# Mutating a minibinder against a helix-turn-helix domain

The target is a helix-turn-helix domain from Eubacteriales.

Target sequence: MKTEKKEINIQIGKRLQTARENSGYTQEVFAETLDVGVEHYRKIESGVYGLQPEKMLILYEKYRIEPTYLVTGDTNHKVDIELFLANCSREERDAFIDRMLAYMRKLMTGR

Starting binder sequence: SEKEREIRRLERILDGLKSDLKSVVDEYYRRKAKGELSDKDEIRYVATGYNISLKMLDIMFKLKEAEAQ

A model of the two together, with the target as the first chain:
């Protein structure tokens, strides 16, 4: 399970790196967009850290990078949030819920 | 014109999605305040909101494209 989870993060990170390079932006710009430090962002691209689903929405909004591409490598599958949250610790789930609710409130105002 | 009709159509869809998202968020907070939400309930509300958010972003992209033409 840990090995498969790490492999998924590595795959997501590689796809994120490809999408960023194709967009012509630096790691510093993407780190700023996601409101993380650049060293933290580099760990996301390398797969040391996972990319949280709410950050995928930010990337979709700003750069049109599809969450389904990042997660699966194609656009035919949906991001399964229920499965994602089922594999989170309680602390990770609570943090995601808080960030997602904040994002949704922002989105409702047409931002 | 066809462009103007497309923009109005997309705006109507987006307004509906904003209303749907507001309903999900409002109901979530209402039930949470009353202590009515299990962990499973919270997950389902947030998952629903996530999917609505994706649809809204799709419509917003189409609007930007239509307005740019």
């Amino acid at each position: 399970m840990k090995t498969e989870k790490k492999e998924i993060n590595i795959q997501i990170g590689k796809r994120l790196q490809t999408a960023r390079e194709n967009s012509g932006y630096t790691q510093e710009v993407f780190a700023e967009t996601l409101d993380v430090g650049v060293e933290h962002y580099r760990k996301i691209e390398s797969g040391v850290y996972g990319l949280q689903p709410e950050k995928m929405l930010i990337l979709y909004e700003k750069y049109r990078i599809e969450p389904t591409y990042l997660v699966t490598g194609d656009t035919n599958h949906k991001v399964d949030i229920e499965l994602f949250l089922a594999n989170c610790s309680r602390e990770e789930r609570d943090a995601f819920i808080d960030r997602m609710l904040a994002y949704m409130r922002k989105l409702m105002t047409g931002r | 014109s066809e462009k103007e009709r497309e923009i109005r159509r997309l705006e109507r869809i987006l307004d509906g999605l904003k209303s749907d998202l507001k309903s999900v968020v409002d109901e979530y907070y209402r039930r949470k305040a009353k202590g009515e939400l299990s962990d499973k309930d919270e997950i389902r509300y947030v998952a629903t909101g996530y999917n609505i958010s994706l649809k809204m972003l799709d419509i917003m992209f189409k609007l930007k494209e239509a307005e740019a033409q």

Every structure and outcome described here is computed, and none comes from measurement.

## Trial 1

L21V/L54W/L57F sharply reduces predicted binding. In the starting design, binder Leu21 lies against target Met104 and Met108, while binder Leu54 and Leu57 flank target Tyr60. The aromatic replacements may crowd that tyrosine, but the mutant has no reliable pose in which to check.

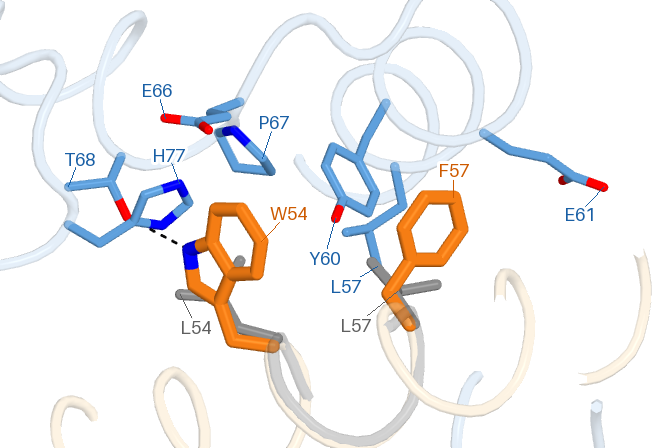
L54W and L57F near target Leu57, Tyr60, Glu61 and Pro67, with old side chains gray, new ones orange and target residues blue. Dashes in these pictures mark polar contacts in a single prediction; a bond that most other predictions lack is treated as absent in the text.

## Trial 2

With Y29V/A47F/K64Y, predicted affinity falls steeply, and the binder cannot be placed with confidence. Valine cannot keep binder Tyr29's hydrogen bond to target Arg105, and phenylalanine may not fit where Ala47 meets target Ile81. Binder Lys64 has no stable contact to lose.

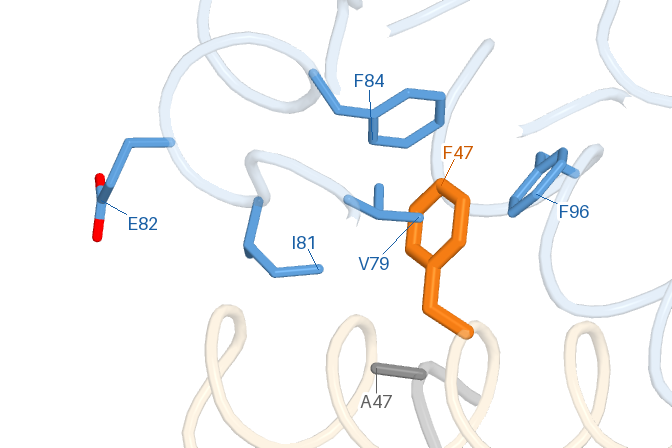
A47F beside target Val79, Ile81, Glu82 and Phe96.

## Trial 3

L21V/K22R/Y29W leaves predicted binding essentially unchanged, so the starting sequence remains the working design. Binder Val21 still meets target Met104 and Met108, and Arg22 still lies along Met108. Binder Trp29 keeps the contact with target Leu101 but loses the hydrogen bond to Arg105, which suggests that this bond is dispensable.

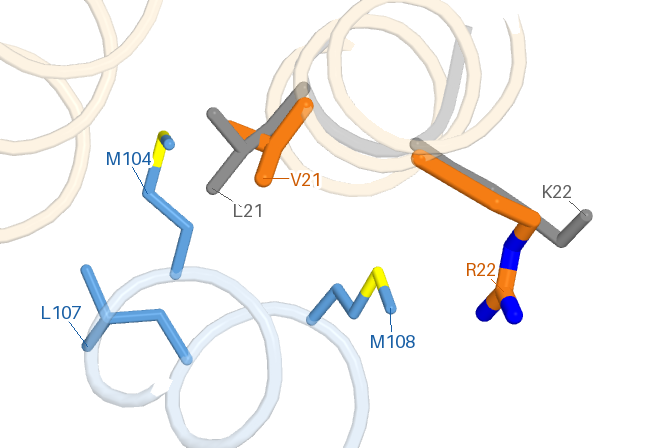
L21V and K22R beside target Met104, Leu107 and Met108.

## Trial 4

The I43F/Y50M/L54M/D58M mutant is predicted to bind far more weakly, with no dependable pose. It removes binder Tyr50, which nestles among target Pro53, Leu57, Val79, Ile81 and Met100 and hydrogen-bonds to the Pro53 backbone. Flexible methionine may be a poor substitute for that ring. However, binder Asp58's hydrogen bond to target Tyr60 also goes, and two aliphatic contact residues change, so the cause is uncertain.

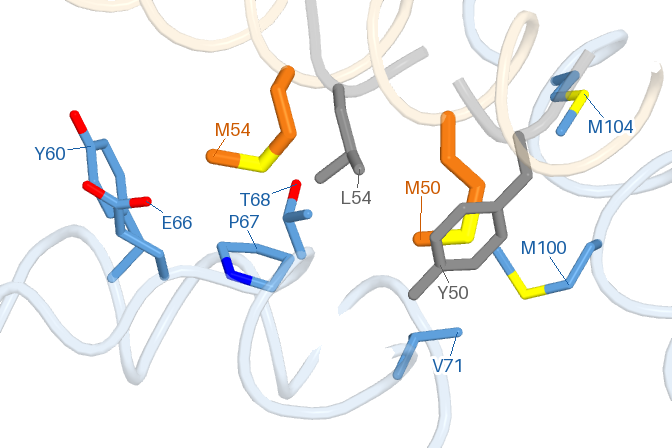
Y50M and L54M near target Tyr60, Pro67, Met100 and Met104.

## Trial 5

Y29E/V46I/M60K improves predicted binding and gives a new working design. Binder Glu29 forms a salt bridge with target Arg105, replacing the tyrosine's hydrogen bond and its contact with Leu101. Binder Ile46, slightly larger than valine, reaches target Leu85 in place of Met100 while keeping Phe96 and Ile97. Binder Lys60 only grazes the target. Either the charge pair or fuller hydrophobic packing could account for the gain.

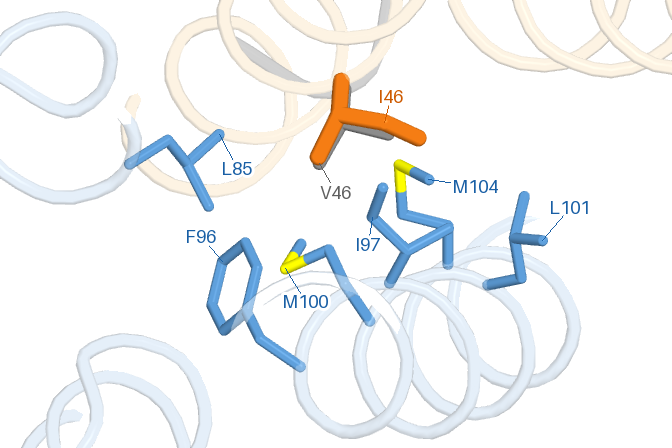
V46I among target Leu85, Phe96, Ile97 and Met100.

## Trial 6

Predicted affinity rises with D41E/L57P/F61E, and all three mutations are carried forward. Binder Pro57 touches target Arg64 instead of Tyr60 and Glu61, while the binder's new Glu41 and Glu61 make no lasting contact. Elsewhere, binder Lys18 reaches target Met108, Ile43 reaches target Ala86, and Tyr50 loses its backbone hydrogen bond. Proline usually disturbs a helix, so the binder may have settled differently. The local contacts do not explain the gain.

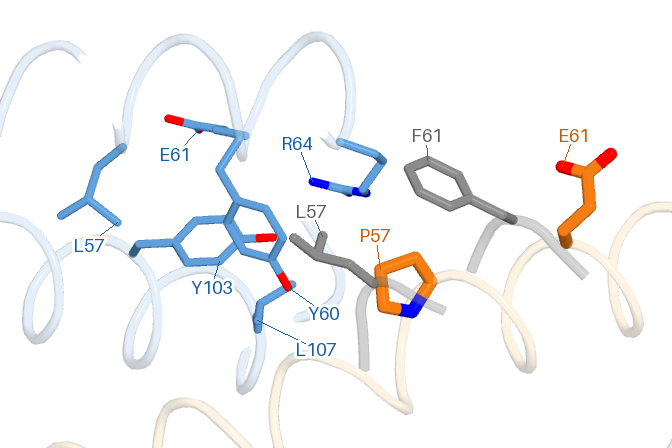
L57P and F61E near target Tyr60, Glu61 and Arg64.

## Trial 7

K32F/M56Q/P57V reduces predicted binding. Replacing binder Lys32 removes a positive charge near target Arg90, but the phenylalanine finds no partner. Polar Gln56 largely loses the methionine's contact with target Leu107, and binder Val57 meets target Tyr60 rather than Arg64. Either shift may outweigh any relief from repulsion.

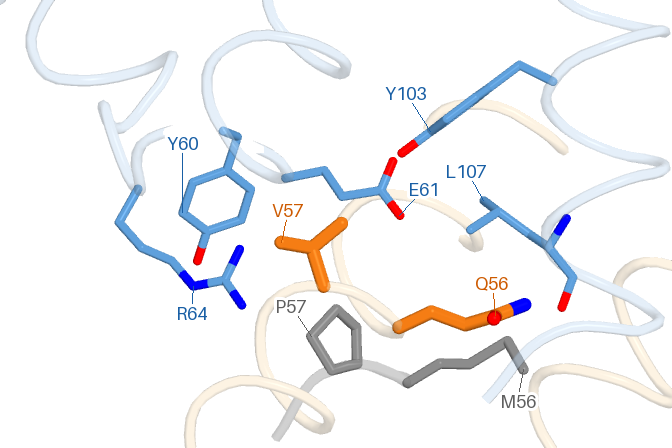
P57V and M56Q near target Tyr60, Arg64 and Leu107.

## Trial 8

The binder is predicted to bind more weakly with L21M/E29D/I43M. Its Met21 and Asp29 keep their predecessors' partners, including the salt bridge to target Arg105. Binder Met43 retains target Leu85 and Arg93 but loses Glu82 and Ala86, hinting that branched isoleucine fills this site better.

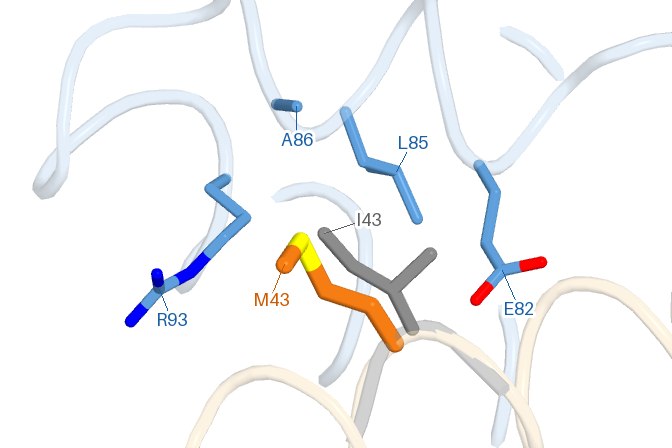
I43M among target Glu82, Leu85, Ala86 and Arg93.

## Trial 9

L54K improves predicted binding and joins the working design. Binder Leu54 by now only brushes target Tyr60 and Glu66, whereas lysine forms a salt bridge with Glu66. Binder Tyr50 also gains contact with target Tyr60. As the only mutation, L54K earns the credit, probably because a long cationic side chain suits an acidic neighbor better than leucine does.

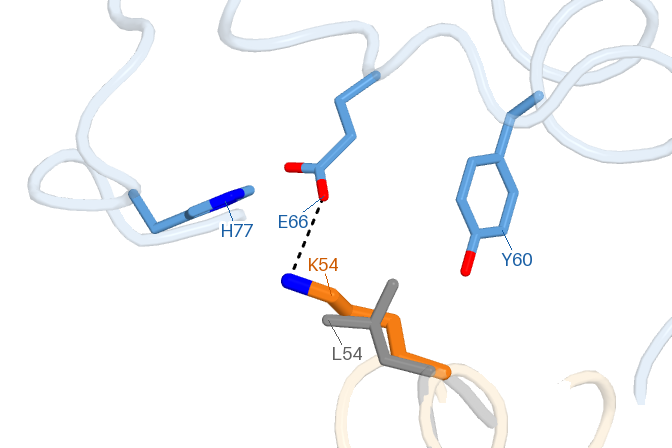
L54K beside target Tyr60, Glu66 and His77.

## Trial 10

S19G/E29W/K40L/E42Q is predicted to bind more tightly and becomes the working design. Binder Trp29 exchanges the salt bridge with target Arg105 for packing against Leu101. Binder Gln42 removes a negative charge near target Asp94, Leu40 grazes target Glu82, and Gly19 makes no steady contact. Binder Ser53 also gains a hydrogen bond to target Tyr60. Reduced repulsion and hydrophobic burial are both plausible causes, although tryptophan 29 brought no net gain in trial 3.

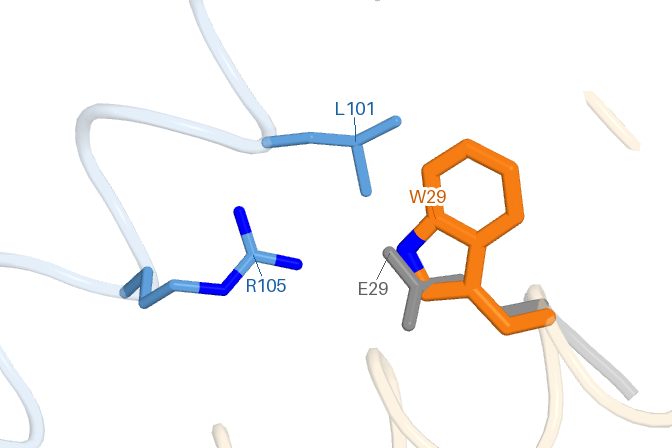
E29W beside target Leu101 and Arg105.

## Trial 11

Predicted affinity drops sharply with V25W/W29L/A47F/P57E, and no credible pose emerges. Large rings replace binder Val25, which sits against target Met104 and Met108, and Ala47, now against target Glu82. Crowding is plausible, as in trial 2, though the binder's contacts with target Leu101 and Arg64 may also suffer from the changes at 29 and 57.

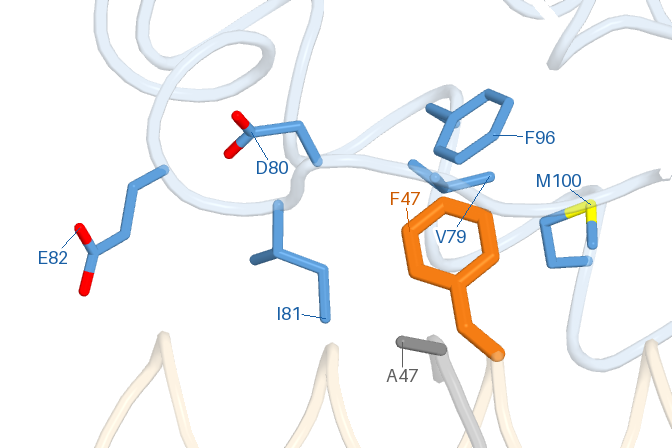
A47F near target Ile81, Glu82 and Phe96.

## Trial 12

L21F/V25R/S53I greatly reduces predicted binding. Binder Phe21 extends to target Met100 and Leu101, while Arg25 leaves the Met104 and Met108 patch for Leu101. Binder Ile53 trades the hydrogen bond to target Tyr60 for contacts with Met100, Tyr103, Met104 and Leu107, and binder Tyr50 loses Tyr60 too. The added packing evidently does not compensate, perhaps because a charge now occupies a hydrophobic site or the bulkier residues displace the helices.

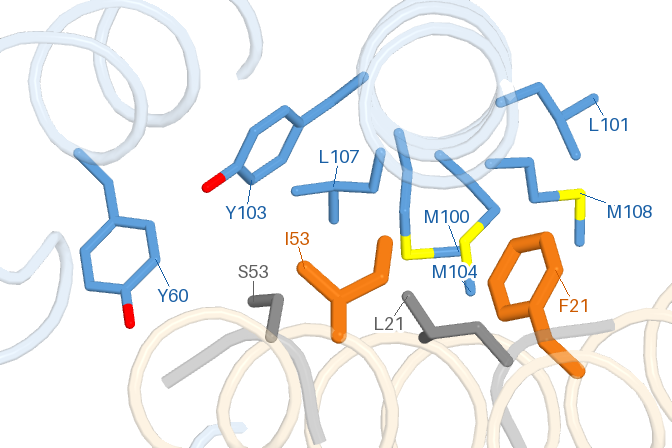
L21F and S53I among target Tyr60, Met100, Met104 and Leu107.

## Trial 13

With Y28W/Y50H/K54F/K60Y, predicted affinity is far lower. Binder His50, smaller and more polar than tyrosine, keeps target Ile81 but loses Tyr60, Pro67 and Met100. Binder Phe54 gives up the salt bridge to target Glu66 and a backbone hydrogen bond involving Tyr60. These losses probably outweigh binder Trp28's added contact with target Ile97 and binder Tyr60's hydrogen bonds to the backbone of target Leu107 and Gly110.

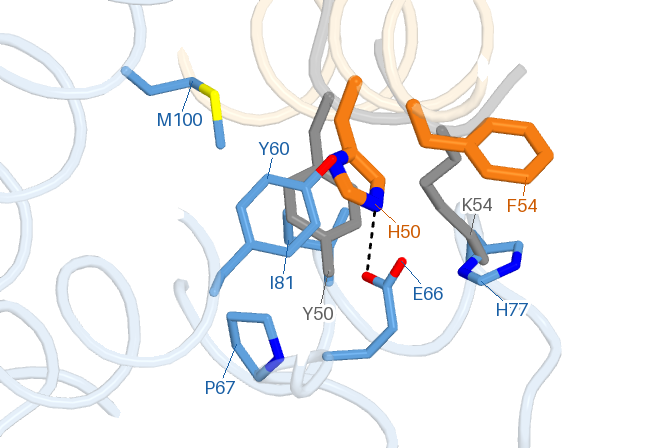
Y50H and K54F near target Tyr60, Glu66, Pro67 and Ile81.

## Trial 14

G19A/L40K/E61R makes no appreciable difference to predicted binding and is not adopted. Binder positions 19 and 61 have no stable partner before or after, and Lys40 loses only the leucine's glancing contact with target Glu82. The near reversal at 19 and the full one at 40 suggest that trial 10's gain came mainly from positions 29 or 42.

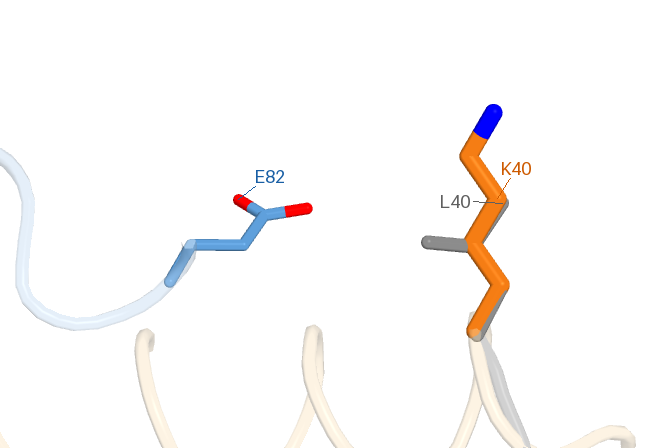
L40K near target Glu82.

## Trial 15

Y28T/I43R/G49I/N51H is predicted to bind much more weakly and cannot be positioned reliably. Threonine removes binder Tyr28's ring from target Leu101, and arginine puts a positive charge where binder Ile43 meets target Leu85 and Arg93. Binder Gly49 and Asn51 only skim the target, and larger replacements may lack room. Any of these could contribute.

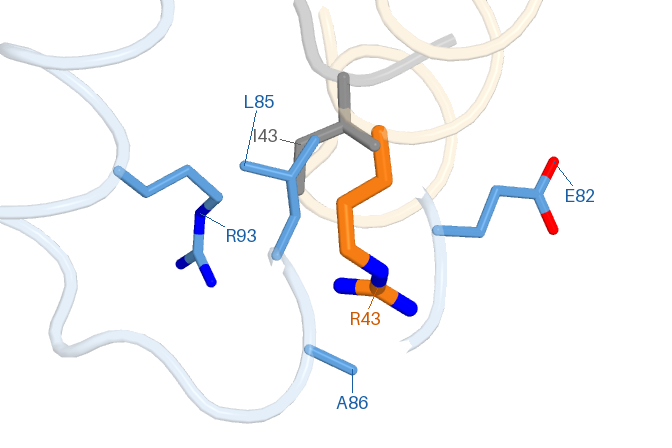
I43R among target Glu82, Leu85, Ala86 and Arg93.

## Trial 16

K22L/A47H/Y50V/K54Y causes a large fall in predicted affinity, leaving the pose uncertain. It removes binder Tyr50's ring and Lys54's salt bridge with target Glu66, enlarges Ala47 beside target Glu82, and replaces Lys22 against target Met108. The losses at 50 and 54 echo trial 13, though neither is isolated.

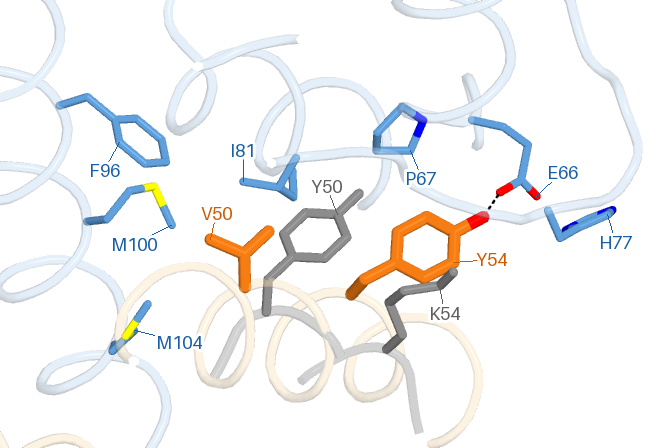
K54Y and Y50V near target Glu66, Pro67, Ile81 and Met100.

## Trial 17

Predicted binding is strongly reduced by D39G/A47S/G49L. Glycine abolishes binder Asp39's salt bridges with target Arg90 and Arg93. Binder Ser47 gains a hydrogen bond to target Glu82 and Leu49 meets target Met104, but binder Val25 loses Met104, and Tyr50 and Ser53 lose target Tyr60. The missing charge pairs, or leucine wedging the surfaces apart, could explain the result.

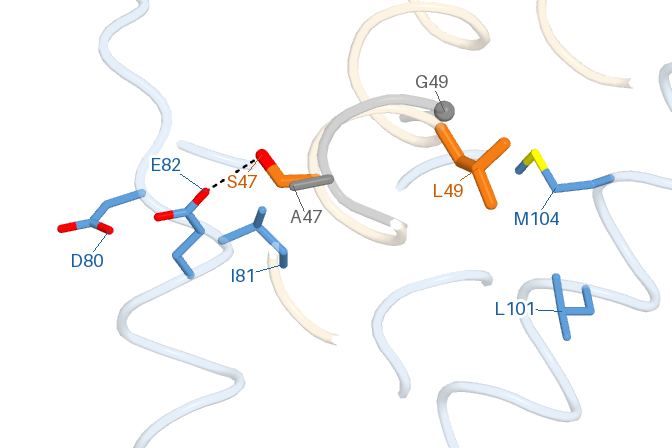
A47S and G49L near target Ile81, Glu82 and Met104.

## The final design and what the target favors

The best design is the working design from trial 10, which carries S19G/Y29W/K40L/D41E/E42Q/V46I/L54K/L57P/M60K/F61E. Its modelled interface is confident, and it is predicted to bind far more tightly than the starting design.

Final binder sequence: SEKEREIRRLERILDGLKGDLKSVVDEYWRRKAKGELSDLEQIRYIATGYNISKKMPDIKEKLKEAEAQ

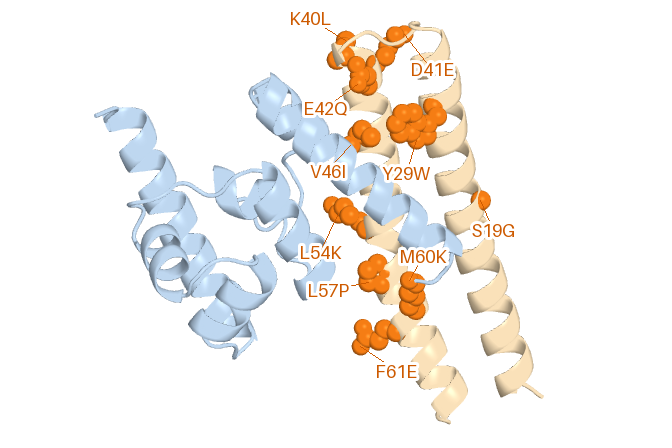
The whole final complex, with the target pale blue, the binder pale orange and side chains that differ from the start as orange spheres.

On the binder's first helix, the predictions favor aliphatic residues at 21 and 25 against target Met104 and Met108, and aromatics at 28 and 29 against Leu101. On the second, they favor isoleucines at 43 and 46 around target Leu85 and Ile97, and Tyr50 among target Tyr60, Pro67, Ile81 and Met100. Binder Ser53 hydrogen-bonds to target Tyr60, Met56 covers target Leu107, and Pro57 meets target Arg64.

Complementary charges border this core: binder Asp39 pairs with target Arg90 and Arg93, Arg44 with target Glu82, and Lys54 with target Glu66. Neutral Gln42 avoids repelling target Asp94.

The predictions argue against bulk at binder positions 47 and 49, arginine at 25 or 43, and giving up Asp39, Tyr50 or Lys54. Only the preference for lysine over leucine at 54 rests on a single mutation; the rest is inferred from combined changes and modelled contacts.